The target is a VWFA domain-containing protein from Bacillota.

Target sequence: MSTIDLRKKIVQFTLEKKQLTGVTARVGVVLDISGSMRDLYARGIVQEVVERILAVACKFDDNGSLDVWVYDNEFSRLPPVTERDFEQYVQRHILKNPSIHKFGRNNEPPVMEDVIRKYTKEDKDSTPVFIIFINDGGVLKLTKKVIMKAAVQPIFWQFVGIGNSDFEVLEGLDNMTGRVVDNADFVHLDRIERVSDDELYDRLLNEFPHWLKAAKDKRILRA

Starting minibinder: SLLRATIPDLQRMVREFRREVEDDERNSGDRSPEAQERRARRRNLLARGEAELAELEALDRAQ

Predicted starting complex, target first:
């Protein structure tokens, strides 16, 4: 029994509890690689995050595939990861790849626009998109504008703030008005490496089912 | 091992869900067909979770 197989059992129980069995979704993870993230990459914490989120993709995606981006002041779209090809993914595709811009400053809108482009122009599909967006600091205020623009798209943005930082912009997501649906959520995990798998999946999947229903009601998703 | 790390997570999930199911059954006055079906689905999920946990615990003991 592989490590991913055990994580998939925990995900499956969480999905059944939240009545998300039978949901098909495309899953992506957007990983902060700014300078402050250097230690978390070196300690293998980001590799573990990829593995934990891959278990969600294995249950939601028909191909068991997780799309991956990294960003700082630039961004890179990386090869997707599967349960057959996850070992040392971060080392192989990010840390040992000199083509990947890394350890600069944060700039969220460009990578968010690339996520939107992938799923609404390149690979247009009626299937919902679940994006887990991982960052260790505040995001630019313009991030809210991208979220507002994306509210008519079949994309739900699950933001995860890690570490002990000020997340004022992301904490303000609940106060946003003028969207057809609430297409984003924010959770703060001070020490993500210390959060159990069951708590992580419970928190990641808390708002997605509410968005699925609201997006169907507003005809963003087909019934 | 990963098996030994996973069992406590599933134990906690099943224990907490059992409390939720039992509380809902004790405190719910809603007798609608929808509420009864919801309670039945949650009871069945709990039983499956308990069976999965028992299987993992048996595998751990066999090692």
């Amino acid at each position: 029994m592989s490590t991913i197989d055990l994580r998939k059992k925990i995900v499956q129980f969480t999905l059944e509890k939240k009545q998300l069995t039978g949901v098909t979704a495309r899953v992506g993870v957007v990983l902060d690689i700014s300078g402050s993230m250097r230690d978390l990459y070196a300690r293998g914490i980001v590799q573990e995050v990829v593995e934990r989120i891959l278990a969600v993709a294995c249950k939601f995606d028909d191909n068991g595939s997780l799309d991956v981006w990294v960003y700082d002041n630039e961004f890179s779209r990386l090869p997707p990861v599967t349960e057959r090809d996850f070992e040392q993914y971060v080392q192989r595709h990010i840390l040992k790849n000199p083509s990947i811009h890394k350890f600069g400053r944060n700039n969220e809108p460009p990578v968010m626009e690339d996520v939107i482009r992938k799923y609404t122009k390149e690979d247009k599909d009626s299937t919902p998109v679940f994006i887990i967006f991982i960052n260790d600091g505040g995001v630019l205020k313009l991030t809210k504008k991208v979220i507002m623009k994306a509210a008519v798209q079949p994309i739900f943005w699950q933001f995860v703030g890690i570490g002990n930082s000020d997340f004022e912009v992301l904490e303000g997501l609940d106060n946003m008005t003028g969207r057809v649906v609430d297409n984003a959520d924010f959770v703060h995990l001070d020490r993500i490496e210390r959060v159990s798998d069951d708590e992580l999946y419970d928190r990641l999947l808390n708002e997605f089912p509410h968005w699925l229903k609201a997006a169907k009601d507003k005809r963003i998703l087909r019934a | 091992s990963l098996l030994r790390a996973t069992i406590p997570d599933l134990q906690r999930m099943v224990r907490e869900f059992r409390r939720e199911v039992e509380d809902d059954e004790r405190n719910s006055g809603d007798r609608s067909p929808e509420a009864q079906e919801r309670r039945a689905r949650r009871r069945n999920l709990l039983a499956r979770g308990e069976a999965e946990l028992a299987e993992l615990e048996a595998l751990d003991r066999a090692q």

All structures and binding effects described here come from computed predictions, not from measurements.

Is swapping T6→I in the binder favourable or unfavourable for binding?

Result: Favourable, the prediction says. In binder helix 1, threonine lies against target L6 and I10, while isoleucine keeps only I10. A fully nonpolar side chain probably suits this greasy patch better than one with a hydroxyl. This design becomes the reference, against which steps are built and judged until one improves on it.

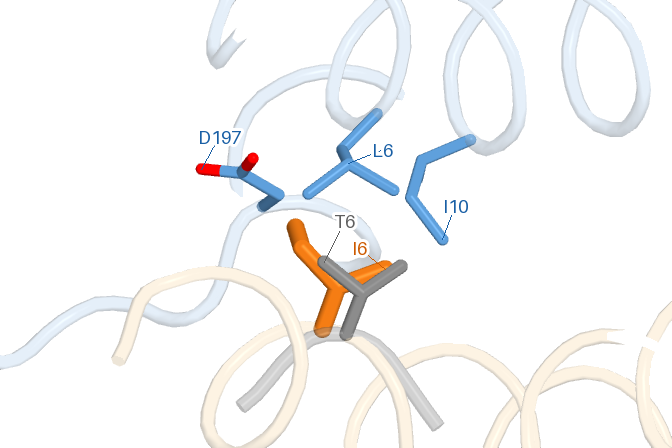
T6→I beside target L6, I10 and D197, with the old side chain gray, the new one orange and target residues blue. Each close-up shows one of several predicted models, with close polar atoms joined by dashes; the discussion ignores those that don't recur across predictions.

If G49→L were adopted, would it be worth keeping?

Result: No, predicted binding declines sharply. The glycine, in binder helix 2, only grazes target F13, and with leucine the complex cannot be placed reliably. The absence of a side chain may be what leaves room for the target's ring.

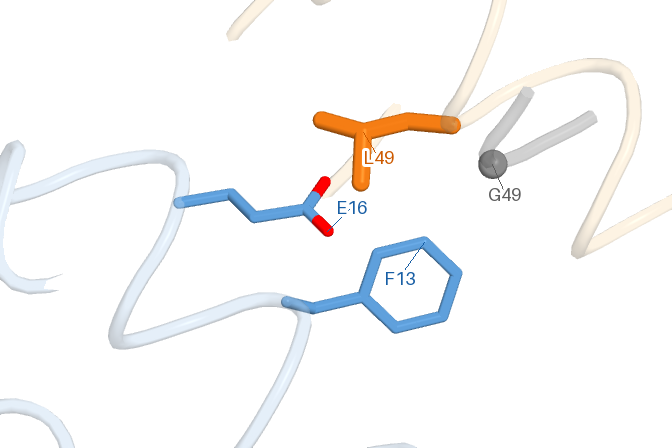
G49→L near target F13 and E16.

Tell me if R12→I/R41→D/E52→V compromises binding.

Result: Yes, predicted binding is badly compromised, and no dependable pose emerges. In the reference, binder R12 hydrogen-bonds to target S196 and forms a salt bridge with D198, binder R41 hydrogen-bonds to target Q19, and binder E52 pairs with target K9. Both salt bridges become impossible, though no single swap can be blamed.

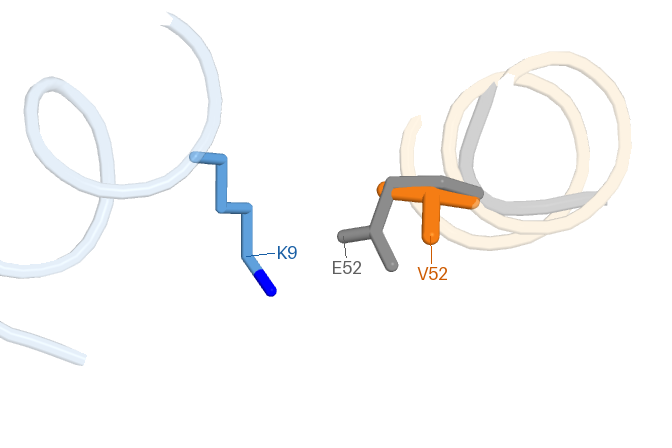
E52→V beside target K9, with the variant laid onto the earlier pose.

After L3→W/M13→W/L45→W, does the binder attach better than before?

Result: No, it is expected to attach far less well, with no trustworthy pose. Binder L3 ordinarily meets target L6, binder M13 nestles among target I10, F13, T14 and D198, and binder L45 rests on target F13, E16 and K17. Three bulky rings may be more than these sites can hold.

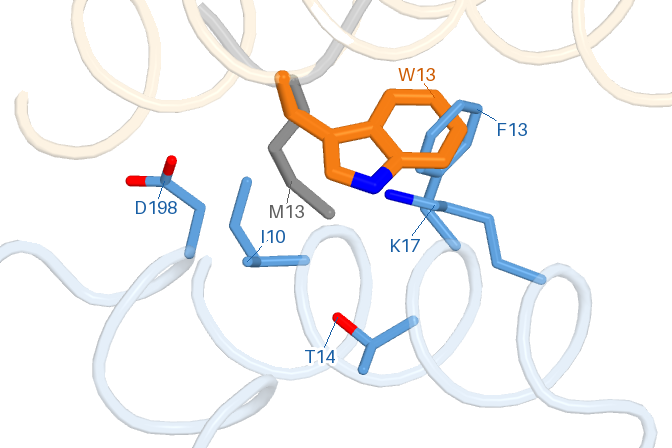
M13→W among target I10, F13, T14, K17 and D198, with the variant laid onto the earlier pose.

Is M13→W alone a neutral change for binding?

Result: No, it is strongly detrimental in the model. Tryptophan keeps target F13 and D198 but loses I10 and T14. Around it, binder L10 and E52 reach target F13 while binder F17 lets go of it. A rigid ring seems unable to follow the surface as flexible methionine does.

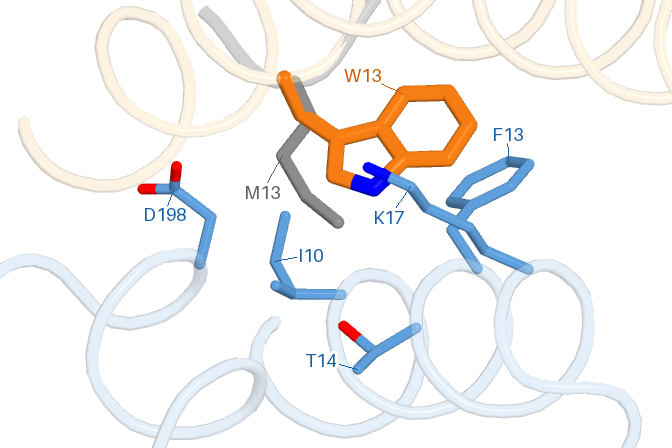
M13→W among target I10, F13, T14, K17 and D198.

State whether R41→K/R48→L/E52→A is favourable or unfavourable for binding.

Result: Very unfavourable by prediction, and the pose is uncertain. Lysine keeps the charge at the site facing target Q19, but leucine and alanine cannot make the salt bridges of binder R48 to target E16 and binder E52 to target K9. Stripping both from helix 2 is a plausible cause.

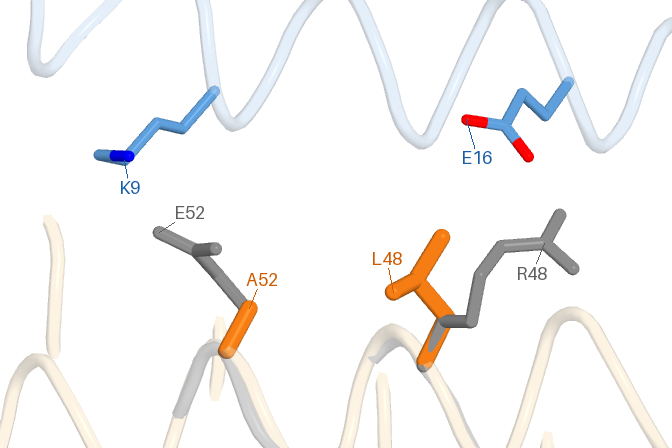
R48→L/E52→A beside target K9 and E16, with the variant laid onto the earlier pose.

Would L2→Y/E20→K/R48→A be worth keeping?

Result: No, modelled binding declines steeply. Tyrosine retains leucine's contacts with target T3, L6 and R7 and adds a hydrogen bond to D197. However, alanine gives up the salt bridge to target E16, and lysine makes no lasting contact where glutamate brushed target K17. The pose shifts, parting binder L3 from target L6 and binder D9 from target D197. One new hydrogen bond apparently cannot offset all this.

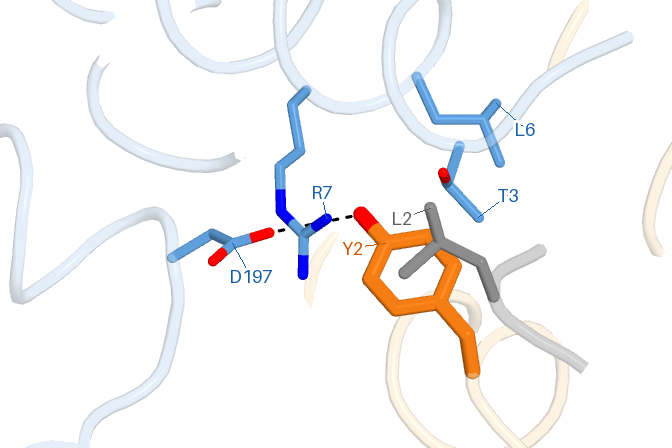
L2→Y beside target T3, L6, R7 and D197.

Does V14→Q compromise binding?

Result: Yes, severely, according to the prediction, which finds no reliable pose. Binder V14 only skims target F13, so its contacts explain little. A longer, polar side chain may disturb the nonpolar surroundings of that ring.

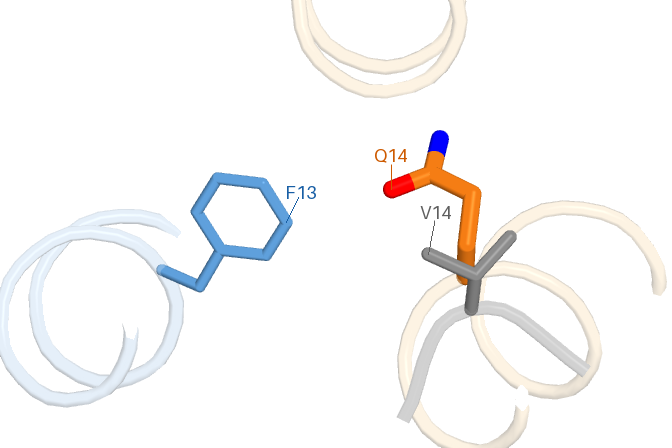
V14→Q beside target F13.

Could you say whether the binder attaches better after M13→F?

Result: No, it is predicted to attach much less well, and its placement is unresolved. Methionine's fit against target I10, F13, T14 and D198 has now resisted two aromatic replacements, which suggests that shape and flexibility matter here beyond hydrophobicity.

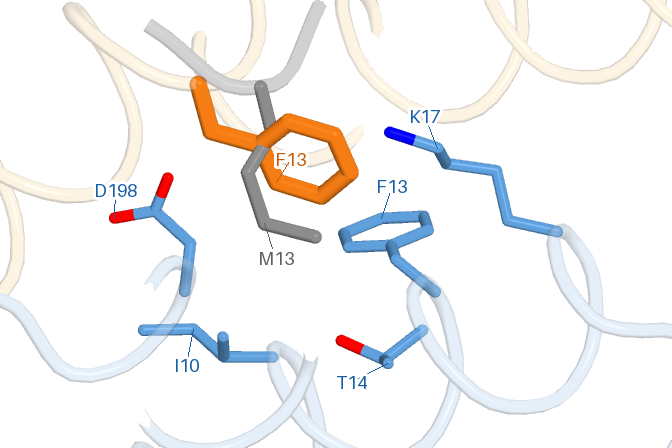
M13→F among target I10, F13, T14, K17 and D198.

Is L2→I/R41→Q/E52→A neutral as far as binding goes?

Result: No, it is computed to be detrimental. Isoleucine holds target T3 and L6 but loses R7, although binder I6 picks up target L6 and R7. The hydrogen bond to target Q19 and the salt bridge to target K9 both disappear. These polar losses may outweigh the repacking, but the swaps cannot be separated.

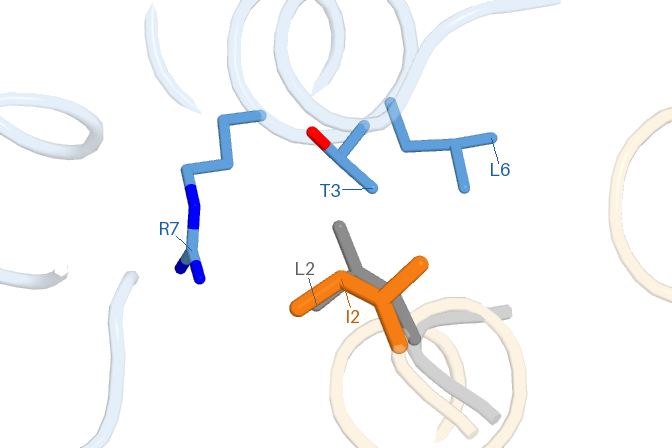
L2→I beside target T3, L6 and R7.

Is I6→V/R12→L/L45→I favourable or unfavourable?

Result: Unfavourable for predicted binding. Valine touches target L6 as well as I10, and the isoleucine at binder position 45 keeps target F13 and E16 but loses K17. Binder M13 also slips off target T14. The likeliest cost is that leucine cannot reproduce arginine's bonds to target S196 and D198, though this step does not isolate it.

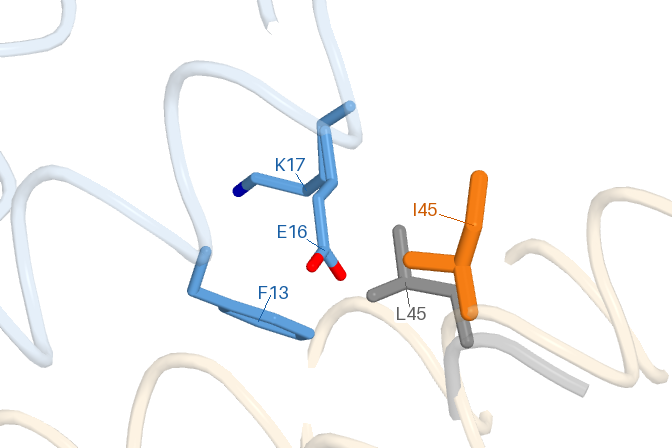
L45→I beside target F13, E16 and K17.

If F17→M/L45→F/L56→I were adopted, would binding benefit?

Result: No, it is expected to decline greatly. Methionine keeps target F13 but loses K17, while the other two swaps preserve their partners: target F13, E16 and K17 for position 45, and target K9 for position 56. Binder M13 loses target T14, but binder L10 and E52 gain target F13, and the binder's own E16 pairs with target K17. These contacts do not account for so large a drop.

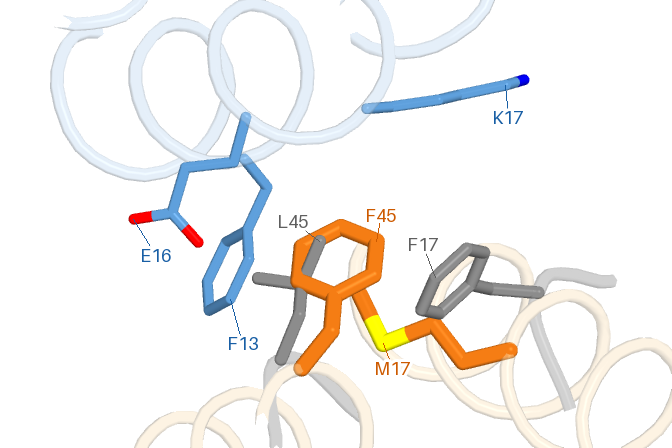
L45→F/F17→M beside target F13, E16 and K17.

Tell me if E20→R compromises binding.

Result: Yes, binding is compromised in the model. Arginine lies against target K17, which glutamate only brushed, but it puts like charges together. Binder F17 and L45 lose that lysine, and binder R12 loses its hydrogen bond to target S196. Repulsion may outweigh the new contacts of binder I6, L10 and F17 with target L6, F13 and E16, respectively.

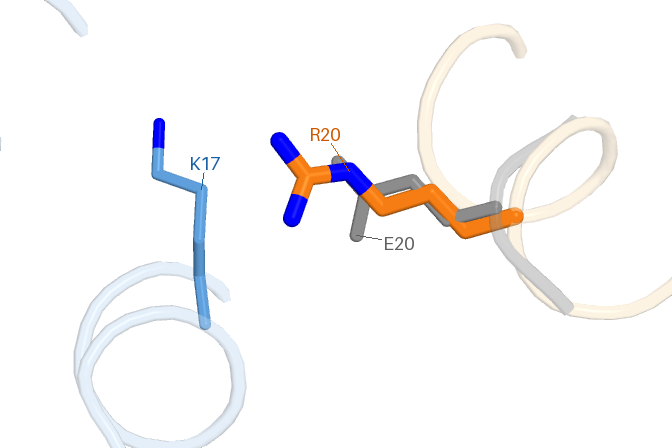
E20→R beside target K17, with the old binder laid onto the new pose.

After L10→A, does the binder attach better?

Result: No, its predicted attachment is far weaker. Leucine sits against target I10, which alanine scarcely reaches, and binder M13 loses target T14. The shorter side chain probably leaves a gap in the hydrophobic centre of the interface.

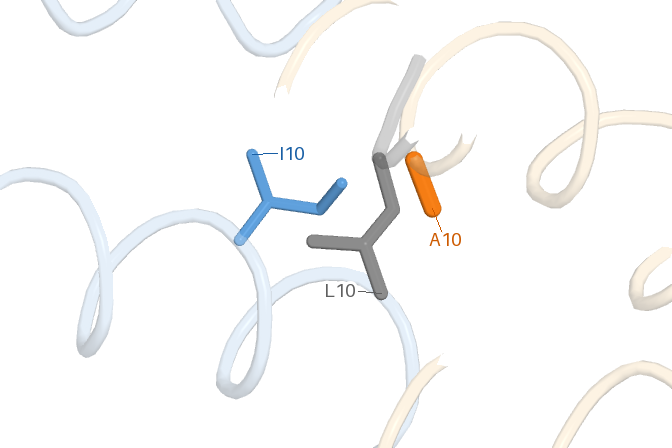
L10→A beside target I10.

Is F17→Q a neutral change for binding?

Result: No, it is predicted to be highly beneficial. Phenylalanine, in binder helix 1, touches target F13 and K17, whereas glutamine touches only F13. No new contact explains the gain. A slimmer, polar side chain may simply sit more comfortably near the charged lysine. This design becomes the reference.

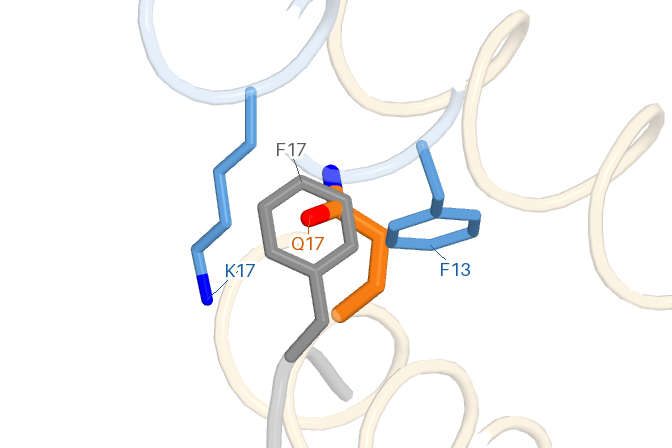
F17→Q beside target F13 and K17.

State whether R12→Q is favourable or unfavourable for binding.

Result: Strongly unfavourable, as modelled. Glutamine loses both the hydrogen bond to target S196 and the salt bridge to D198. Binder M13 leaves target T14, and a new contact between binder L59 and target M1 does not make up for the losses. This lone swap suggests that the site needs arginine's reach and charge, and that polarity is not enough.

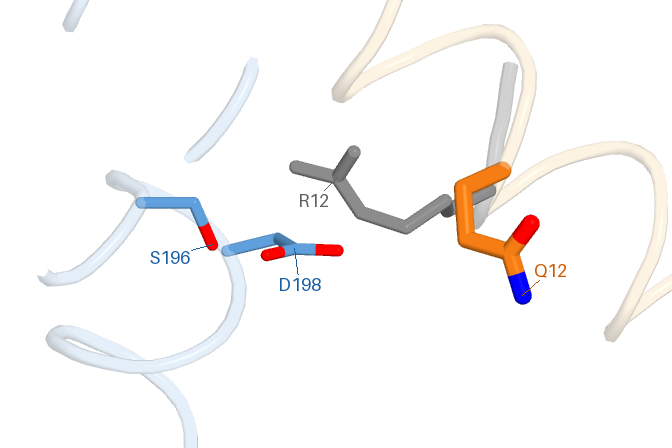
R12→Q beside target S196 and D198.

Would D9→I/E20→V/L45→I be worth keeping?

Result: Yes, predicted binding improves. Aspartate hydrogen-bonds to the backbone of target D197 but sits close to the like charges of D197 and D198. Isoleucine trades this for packing against target I10, S196 and D198. Valine gives up the salt bridge that binder E20 makes to target K17 in this reference, and I45 keeps target F13 and E16 while releasing K17.

Elsewhere, binder L10 and V14 settle against target F13 and binder E55 pairs with target K9, while binder I6 loses target D197 and binder M13 loses target T14. Closer packing around target F13 may help. All three swaps enter the reference.

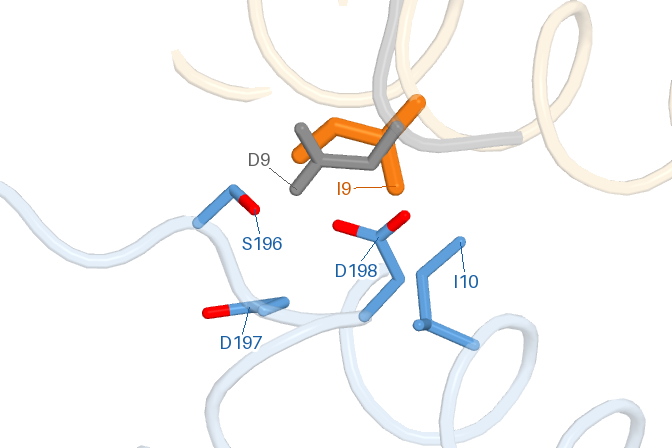
D9→I among target I10, S196, D197 and D198.

Does the reverse swap, I9→D, compromise binding?

Result: No, predicted binding is about the same. Aspartate regains its backbone hydrogen bond along with its unfavourable acidic neighbours. Binder I6 and M13 recover target D197 and T14, while binder E55 and L56 lose target K9 and M1. The two arrangements seem to balance, so the preceding gain probably comes from E20→V, L45→I or both. The reference keeps I9.

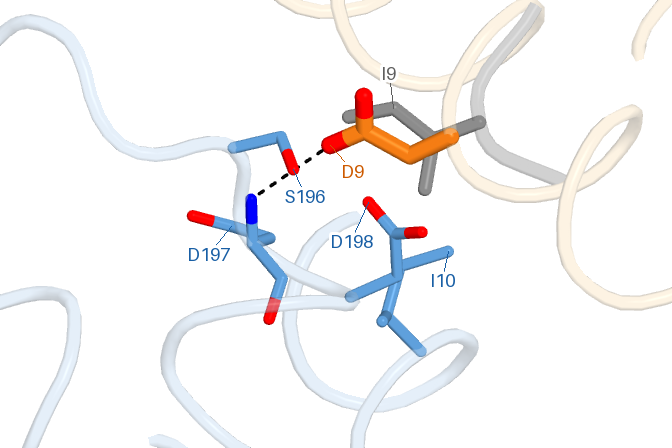
I9→D among target I10, S196, D197 and D198.

The best design overall carries T6→I/D9→I/F17→Q/E20→V/L45→I. It is predicted to bind far better than the start, with a confidently modelled interface.

Final sequence: SLLRAIIPILQRMVREQRRVVEDDERNSGDRSPEAQERRARRRNILARGEAELAELEALDRAQ

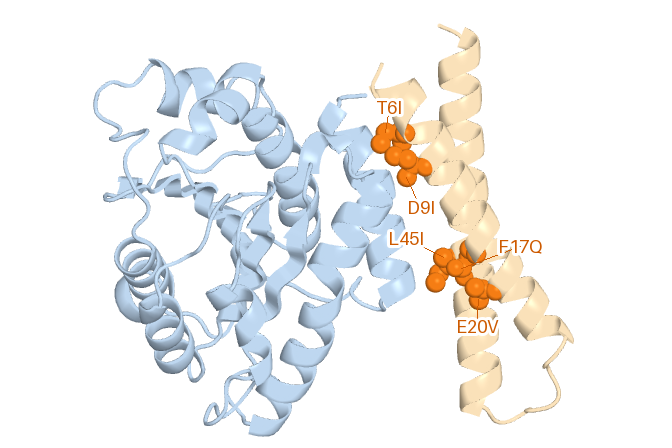
The whole final complex, with the target pale blue, the binder pale orange and side chains that differ from the start as orange spheres.

The predictions favour a close-fitting, mostly aliphatic face against target L6, I10 and F13. Binder L2 and L3 cover target L6, while binder I6, L10 and M13 surround target I10. Single swaps support isoleucine at binder position 6, leucine at 10 and flexible methionine at 13. Around target F13, they favour valine at binder position 14, glutamine over phenylalanine at 17, and glycine at 49. Valine at 20 and isoleucine at 45 are supported only together, and position 9 accepts isoleucine or aspartate.

At the edges, the predictions favour complementary charges, most clearly binder R12 against target D198. Binder R48 pairs with target E16, and binder E52 and E55 with target K9. Every step that removes R48 or E52 fares worse, though always alongside other swaps. The changes to avoid are aromatic rings at binder position 13, added bulk at 49, a long polar side chain at 14, a shortened one at 10, a positive charge at 20 facing target K17, and loss of the arginine at 12.